User: A tyrosine on one of the target's helices meets both helices of my 86-residue minibinder. The target is a DUF3888 domain-containing protein from Bacillales. What surrounds that tyrosine?

Target: MKKSLLILITFLTLFSYSPVQAETVSKNDIQLHDDLIFIMFYPSIQQELKKQYGEIKQNYCGEITQIKKLPQGSYLFNVTVQVTTFEGAHDPPNDLVAITFSNEKSIEWQAIDFKRRRLKPNEITKCRHPL

Starting binder: HELDKILSFLLELMLQFYDERDRLVDILHFLDAAYAAAGGGSEELAEQIAEVNAAKRAVDEILMALVKMYKKNFKERERQRRQQQQ

In silico complex, binder last:
């Protein structure tokens, strides 16, 4: 609240101060498309994690791992997203989670598959957005 | 044309808040490493971790609201386009 408000104010001033950074830094067309697709699924990912874990589950390192066009129609797809879950400040245990969403049976995307695997203690997770 | 501008603006905001979310996760990673290096007993580092986590949750809520707004405006644009085609 106190220092969180300060962090939020700092965030807002950074966006106001550096419009060039907002325009061009570290993006390319393929990465931008993947980010937009992932972001559009973000509320559904959070909902499915909450459903499967019984609580709000923190995650990072999100990416699209598969987009499969279905032969039944012109705009039907299965989209698989992957995230890594964490506890507290990014602590183990970490799960690698894959969720497959489909618009085959409904206009709204539905989670049709959920897989998770506990990461081994020394298993390295490589994110597309490293420091 | 007005809905197109709103959708473009919402996409830009979504990308900016997603980037900020990623920055906050990177900060958590750094603080976690510092906490472990200090032997896991630093009250100040634990407080900083809690504050950054709270900021990340707030950004997550903003992101989810932006996606909801984008979907609403997208559906309205498609409704208007369908009326123009009929």
């Amino acid at each position: 609240m106190k220092k969180s408000l300060l962090i939020l104010i700092t965030f807002l001033t950074l966006f106001s101060y550096s419009p060039v950074q907002a325009e061009t830094v570290s993006k390319n067309d393929i990465q931008l498309h993947d980010d937009l697709i992932f972001i559009m699924f973000y509320p559904s990912i959070q909902q499915e994690l909450k459903k499967q874990y019984g609580e709000i589950k923190q995650n990072y390192c999100g990416e699209i791992t598969q987009i499969k066009k279905l032969p039944q129609g012109s705009y039907l797809f299965n989209v698989t997203v992957q995230v890594t879950t964490f506890e507290g400040a990014h602590d183990p245990p970490n799960d690698l989670v894959a969720i497959t969403f489909s618009n085959e049976k409904s206009i709204e995307w539905q989670a049709i598959d959920f897989k998770r695997r506990r990461l081994k203690p020394n298993e390295i997770t490589k994110c597309r957005h490293p420091l | 044309h007005e809905l197109d501008k709103i959708l473009s603006f919402l996409l830009e905001l979504m990308l900016q808040f997603y980037d900020e979310r990623d920055r906050l996760v990177d900060i958590l990673h750094f603080l976690d490493a510092a906490y472990a290096a200090a032997g896991g007993g630093s009250e100040e580092l634990a407080e900083q971790i809690a504050e950054v986590n709270a900021a990340k949750r707030a950004v997550d809520e903003i992101l989810m609201a932006l996606v909801k707004m984008y979907k609403k405006n997208f559906k309205e644009r498609e409704r208007q386009r369908r009326q123009q085609q009929q």

Expert: Every structure and binding effect here is computed rather than measured. That tyrosine is target Y42, which hydrogen-bonds to binder R21 on helix 1 and D60 on helix 2. The site also includes a hydrophobic helical stretch of the target (L32, L36, F38, I39, M40) and loops carrying Q58, Y60 and F86.

User: How's binding affected by Y18I+E20V?

Expert: Very negatively, in the prediction. On helix 1, binder Y18 rests against target F38 and I39, while E20 has no lasting contact. The variant cannot be placed reliably. Losing the aromatic ring is a plausible cause, though the trial doesn't separate the edits.

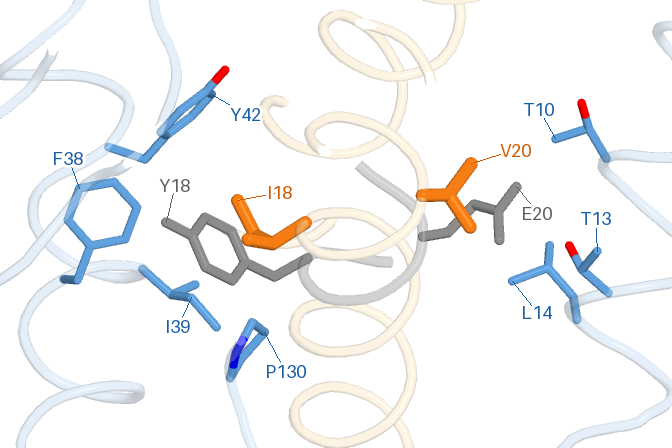
Y18I+E20V with target F38, I39 and Y42, showing old side chains in gray, new ones in orange and target residues in blue. These views use one predicted model apiece and draw its polar contacts as dashes; the text follows the consensus of the predictions, so the two can differ.

User: How should E12D+R23L rank against the starting design?

Expert: Below it in predicted binding. Neither helix 1 residue holds a steady contact beforehand, and the variant's placement is uncertain, so the contacts don't explain the drop.

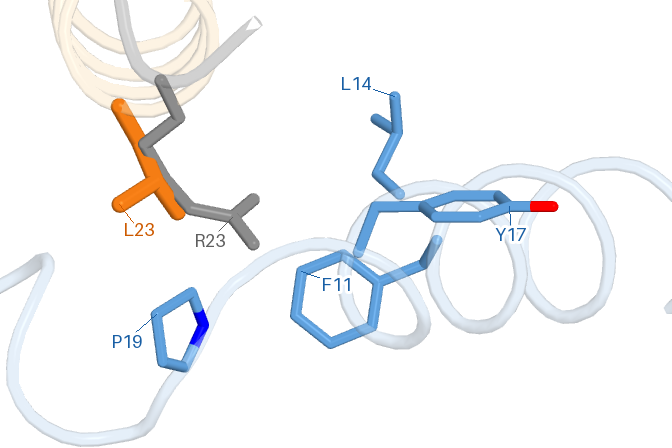
R23L with target F11, L14, Y17 and P19.

User: Is it true that R21Y+N53D would leave binding unaffected?

Expert: No, binding is expected to drop. Binder R21 hydrogen-bonds to target Y42 and N59, and binder N53 to target Q58 and the G88 backbone. No dependable pose emerges, but both edits reduce the capacity to donate hydrogen bonds, which may matter here.

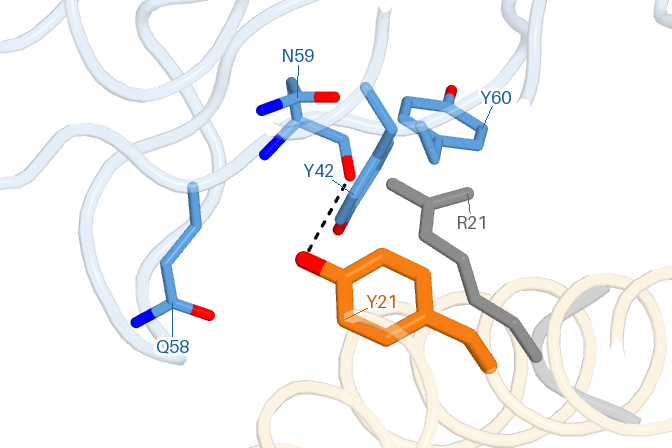
R21Y with target Y42, Q58, N59 and Y60.

User: Would F17Y+D60L disrupt binding?

Expert: Yes, the predicted disruption is severe, leaving no trustworthy pose. Binder F17 has no regular partner, whereas D60 hydrogen-bonds to target Y42. Leucine cannot make that bond, so it is the likelier cause.

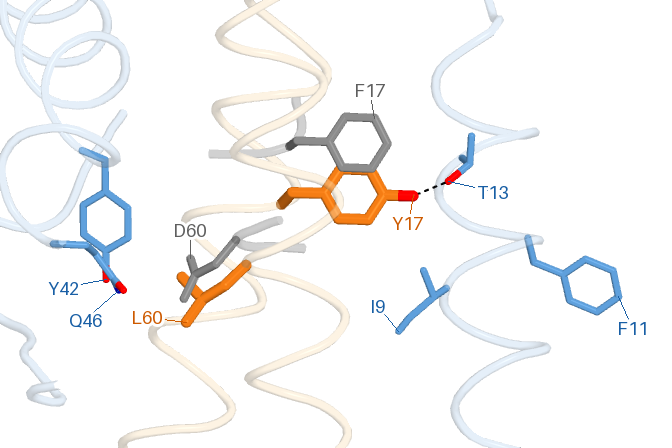
F17Y+D60L with target F11, T13, Y42 and Q46.

User: If E12N+D19Y goes in, what happens to binding?

Expert: Predicted binding increases, making this the best design so far. Binder position 12 stays unengaged. D19 has no steady contact either, but the new Y19 hydrogen-bonds to target D35 and lies against P130 and L131. Binder K71 also gains a bond to the target's M40 backbone. Trading an acid near D35 for a ring with a hydroxyl plausibly helps, though neither edit is tested alone. Both carry forward.

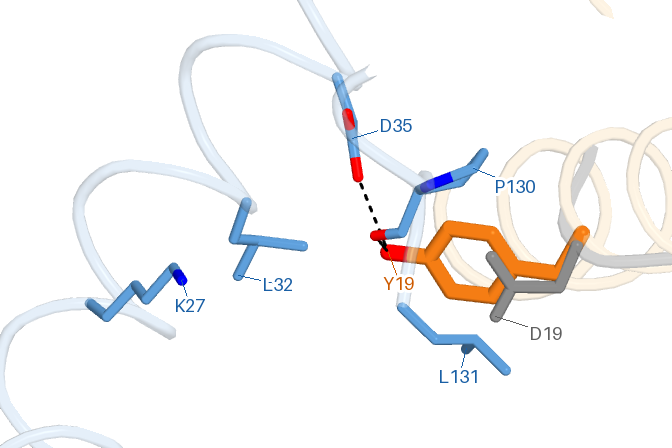
D19Y with target D35, P130 and L131.

User: How's binding affected by L15S+D60P?

Expert: It is predicted to fall sharply, with no reliable pose. Binder L15 nestles against target L32 and L36, a greasy patch that small, polar serine would cover poorly. Proline at binder position 60 cannot bond to target Y42 and may also distort helix 2.

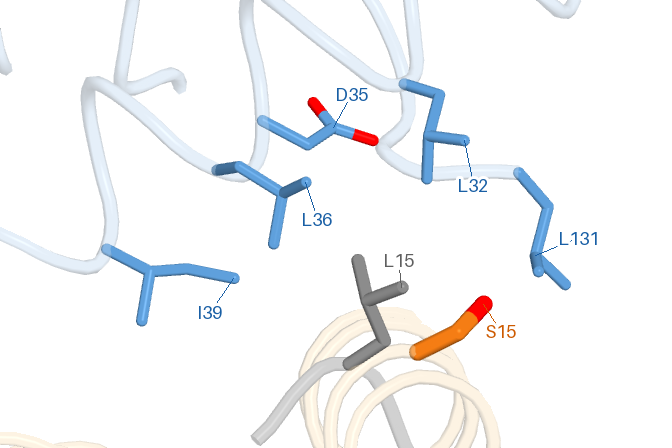
L15S, laid onto the earlier design's pose, with target L32, L36 and I39.

User: Where should D26S+D60P rank against the best design so far?

Expert: Far below it in modelled binding, and its placement is unresolved. Binder D26 only grazes target H129, so suspicion falls more on the proline, which again replaces a partner of target Y42 within a helix.

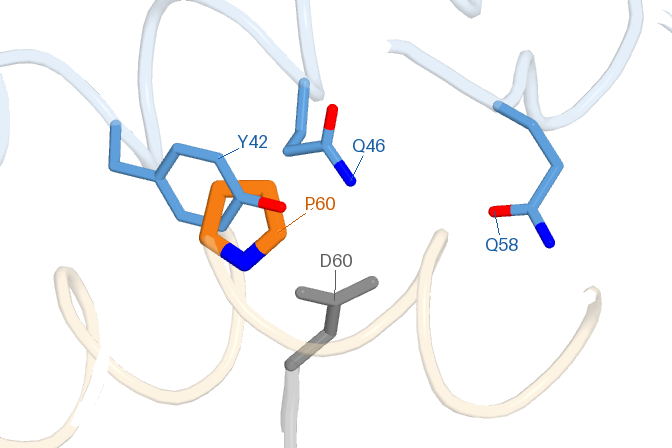
D60P, laid onto the earlier design's pose, with target Y42, Q46 and Q58.

User: Would Y18G+H29F leave binding unaffected?

Expert: No, a large drop is predicted. Binder Y18 covers target F38 and I39, while glycine merely brushes I39 and may loosen the helix. At binder position 29, phenylalanine keeps target Y60 and reaches F86, but gives up histidine's hydrogen bond to H90. Binder K71 also loses its bond to target M40. Either edit could contribute.

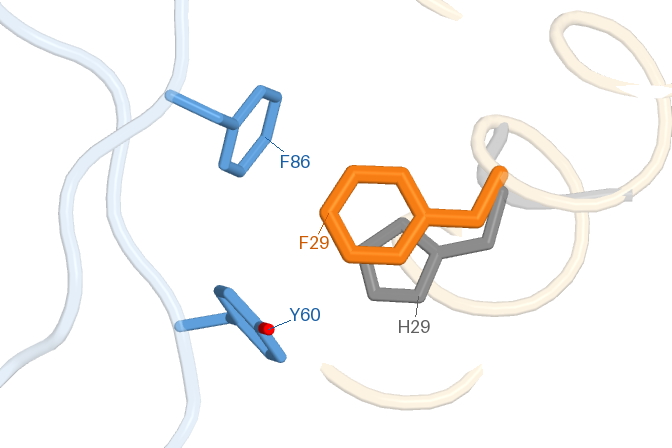
H29F with target Y60 and F86, the old binder laid onto the new pose.

User: Would R21P+K56F disrupt binding?

Expert: Yes, heavily, according to the prediction, and no convincing pose remains. Binder R21 bonds to target Y42 and N59, and binder K56 to target Q58. Neither new side chain can form those hydrogen bonds, and proline may kink helix 1.

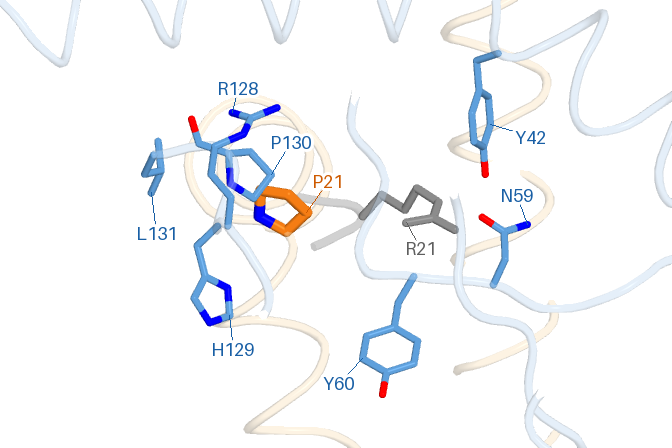
R21P, laid onto the earlier design's pose, with target Y42, N59 and Y60.

User: What happens to binding with D22E+V59A?

Expert: Computed binding increases, so both edits join the best design so far. Binder D22 touches target P130, whereas E22 lies against target Y60 and hydrogen-bonds to the C61 backbone. The extra methylene probably supplies the reach, though V59A, which makes no steady contact before or after, may contribute. The gain comes despite binder R21 losing some contact with target Y42 and N59, and binder I49 leaving target A89.

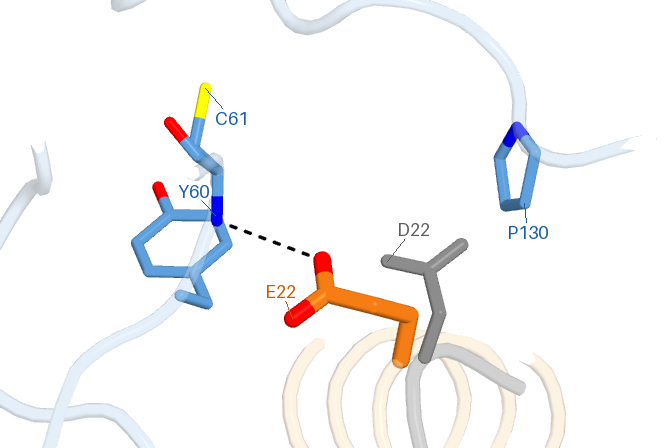
D22E with target Y60, C61 and P130, the old binder laid onto the new pose.

User: How's binding affected by L15S+D60Q?

Expert: Very negatively, the prediction says, without settling on a pose. Serine again removes the leucine facing target L32 and L36. Glutamine suits a helix and can hydrogen-bond, but it is longer than aspartate and uncharged, so it may suit target Y42 less well.

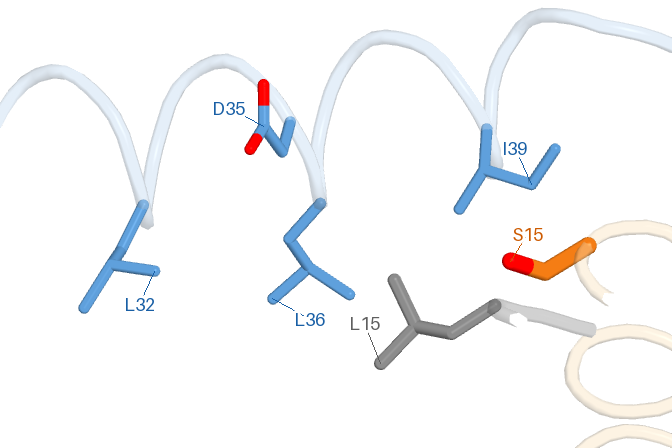
L15S with target L32, D35, L36 and I39.

User: How should D60N+V67M rank against the best design so far?

Expert: Far below it in predicted binding. Binder N60 loses target Y42 and only skims Q58. Binder V67 sits against target I39, M40 and P43, while the longer methionine meets Y42, P43 and Q46. The pose shifts, taking binder L15 off target L32 and L36. Lost charge, added bulk or both may be responsible.

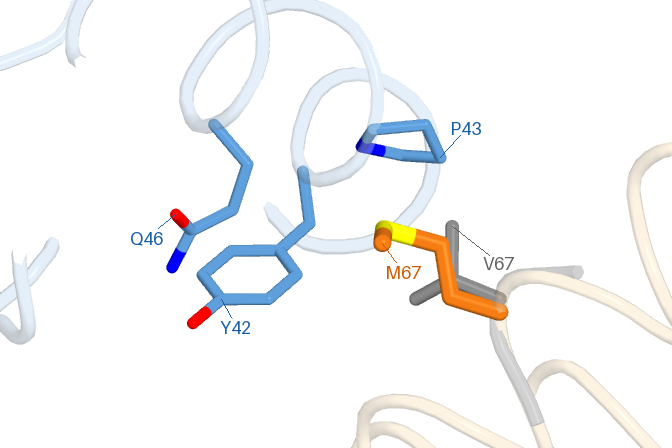
V67M with target Y42, P43 and Q46, the old binder laid onto the new pose.

User: Is it true that R21K+K56H would leave binding unaffected?

Expert: No, binding is predicted to rise, and both edits enter the best design so far. Binder K21 keeps arginine's hydrogen bonds to target Y42 and the N59 backbone, and restores packing against Y42. Binder K56 by now hardly reaches target Q58, but histidine bonds to it and also meets F86, so a compact polar ring seems to suit these loops. As the pose shifts, binder L28 reaches target F86, binder H29 trades target H90 for Y60, and binder D32 no longer sits close to the like-charged target D91. The credit can't be divided between the edits.

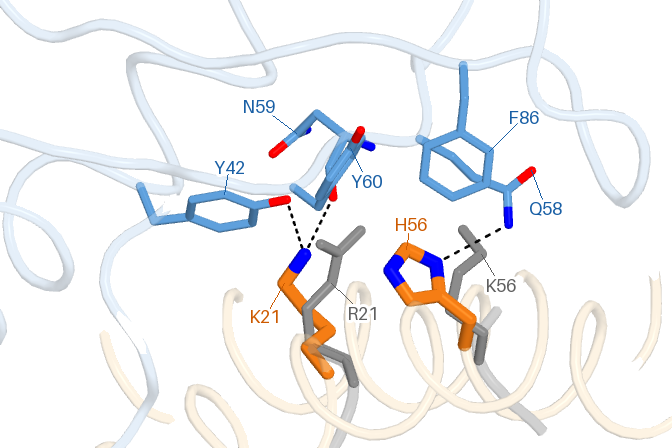
R21K+K56H with target Y42, Q58, N59 and F86.

User: Would N53E+H56L disrupt binding?

Expert: Yes, modelled binding weakens. Binder N53 and H56 both hydrogen-bond to target Q58. Glutamate bonds to the target's A89 backbone instead, while leucine scarcely meets Q58 and loses F86. Binder R57 also loses its bond to Q58, and binder K21 its bond to target Y42. Dismantling that polar network probably accounts for the decline.

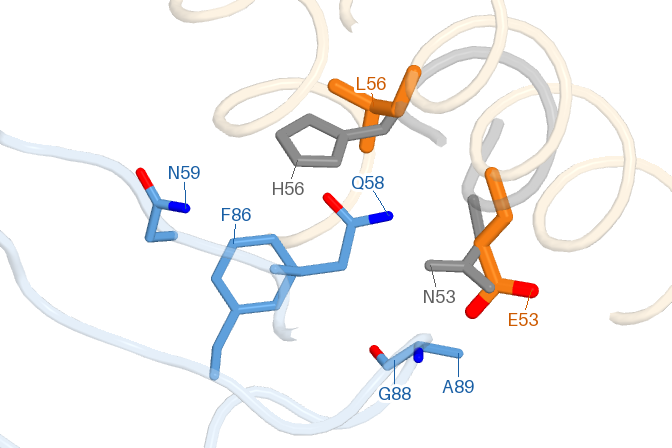
N53E+H56L with target Q58, F86, G88 and A89.

User: Suppose M14Y+D60I is introduced. What happens?

Expert: Predicted binding decreases steeply. Binder M14 covers target I39 and M40, whereas tyrosine sits against P43. Binder I60 touches target Q46, I56 and Q58 but lacks aspartate's hydrogen bonds to Y42 and Q46. The binder shifts, and its L11 and L15 lose their hold on the target's leucines. The new contacts apparently don't compensate.

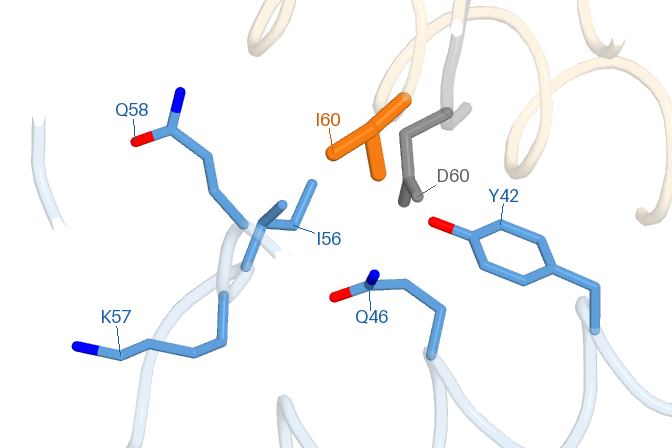
D60I with target Y42, Q46, I56 and Q58.

User: How's binding affected by L11I+D32A?

Expert: It isn't, really, in the prediction, and neither edit is kept. Binder L11 leans on target L36, which isoleucine touches only lightly. Binder D32 grazes target A89 and H90, and alanine still grazes A89. These look like modest changes at the interface's edges.

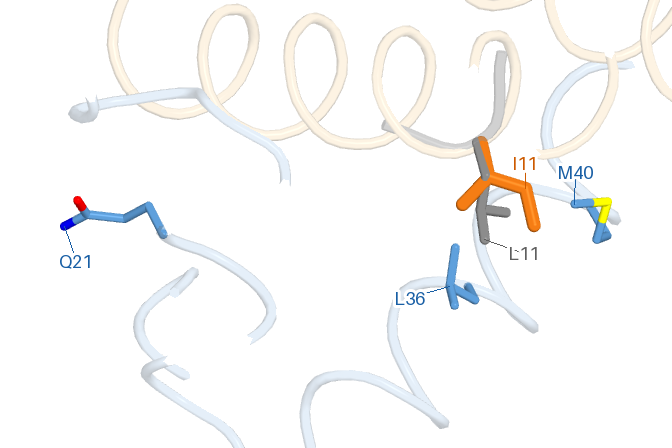
L11I with target Q21, L36 and M40.

User: How should F17W+R57L rank against the best design so far?

Expert: About level in computed binding, so it isn't adopted. Binder position 17 has no steady contact with either ring. Binder L57 stays against target Q58 without arginine's hydrogen bond, suggesting that this particular bond is dispensable.

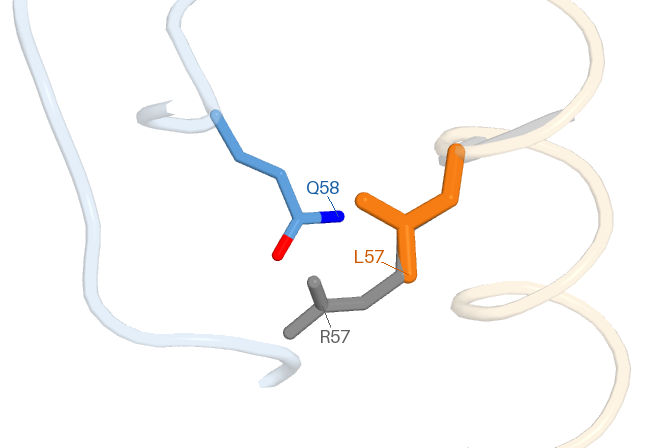
R57L with target Q58.

User: Is it true that F9D+D32T would leave binding unaffected?

Expert: Yes, predicted binding is essentially unchanged, and the edits are left out. Binder position 9 remains unengaged, and T32 brushes target A89 much as aspartate does, so there seems little to gain or lose.

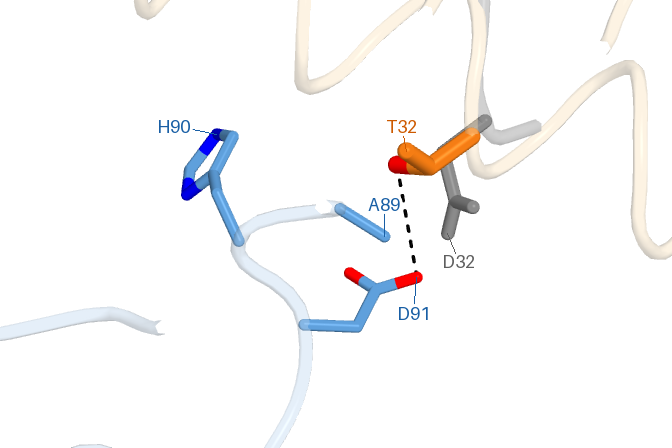
D32T with target A89, H90 and D91.

User: Which design is best overall?

Expert: The one carrying E12N+D19Y+R21K+D22E+K56H+V59A. It is predicted to bind far better than the start, with a confidently modelled interface.

Final binder: HELDKILSFLLNLMLQFYYEKERLVDILHFLDAAYAAAGGGSEELAEQIAEVNAAHRAADEILMALVKMYKKNFKERERQRRQQQQ

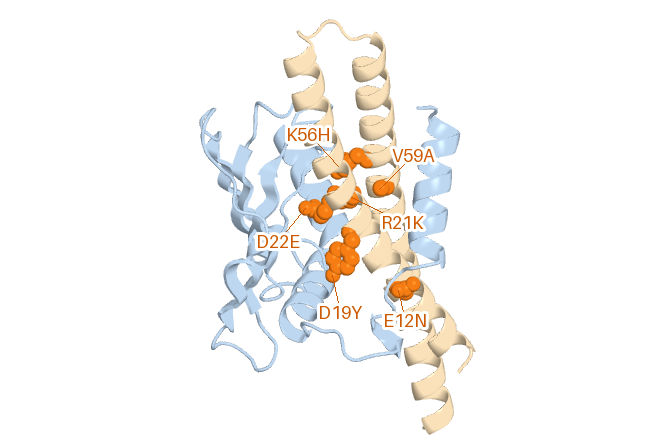
The whole final complex, with the target pale blue, the binder pale orange and side chains that differ from the start as orange spheres.

User: So what does this target want from a binder?

Expert: The predictions favor hydrophobic cover for the target's helical patch from L32 to P43, supplied by binder M14, L15 and aromatic Y18 on helix 1, and M64, V67 and Y70 on helix 2.

Around that, they favor polar side chains with suitable reach: tyrosine at binder position 19 for target D35, glutamate at 22 for the target's C61 backbone, and lysine at 21 with aspartate at 60 for target Y42. Binder N53 and H56 serve target Q58, with the histidine ring also against F86.

They disfavor prolines within the helices, shrinking binder L15 or Y18, and removing several bonds to target Q58 together. Every variant replacing binder D60 has far weaker predicted binding, even with asparagine, while binder positions 9, 11, 17, 32 and 57 each tolerate at least one substitution. Because all the edits come in pairs, these preferences for single positions remain inferences.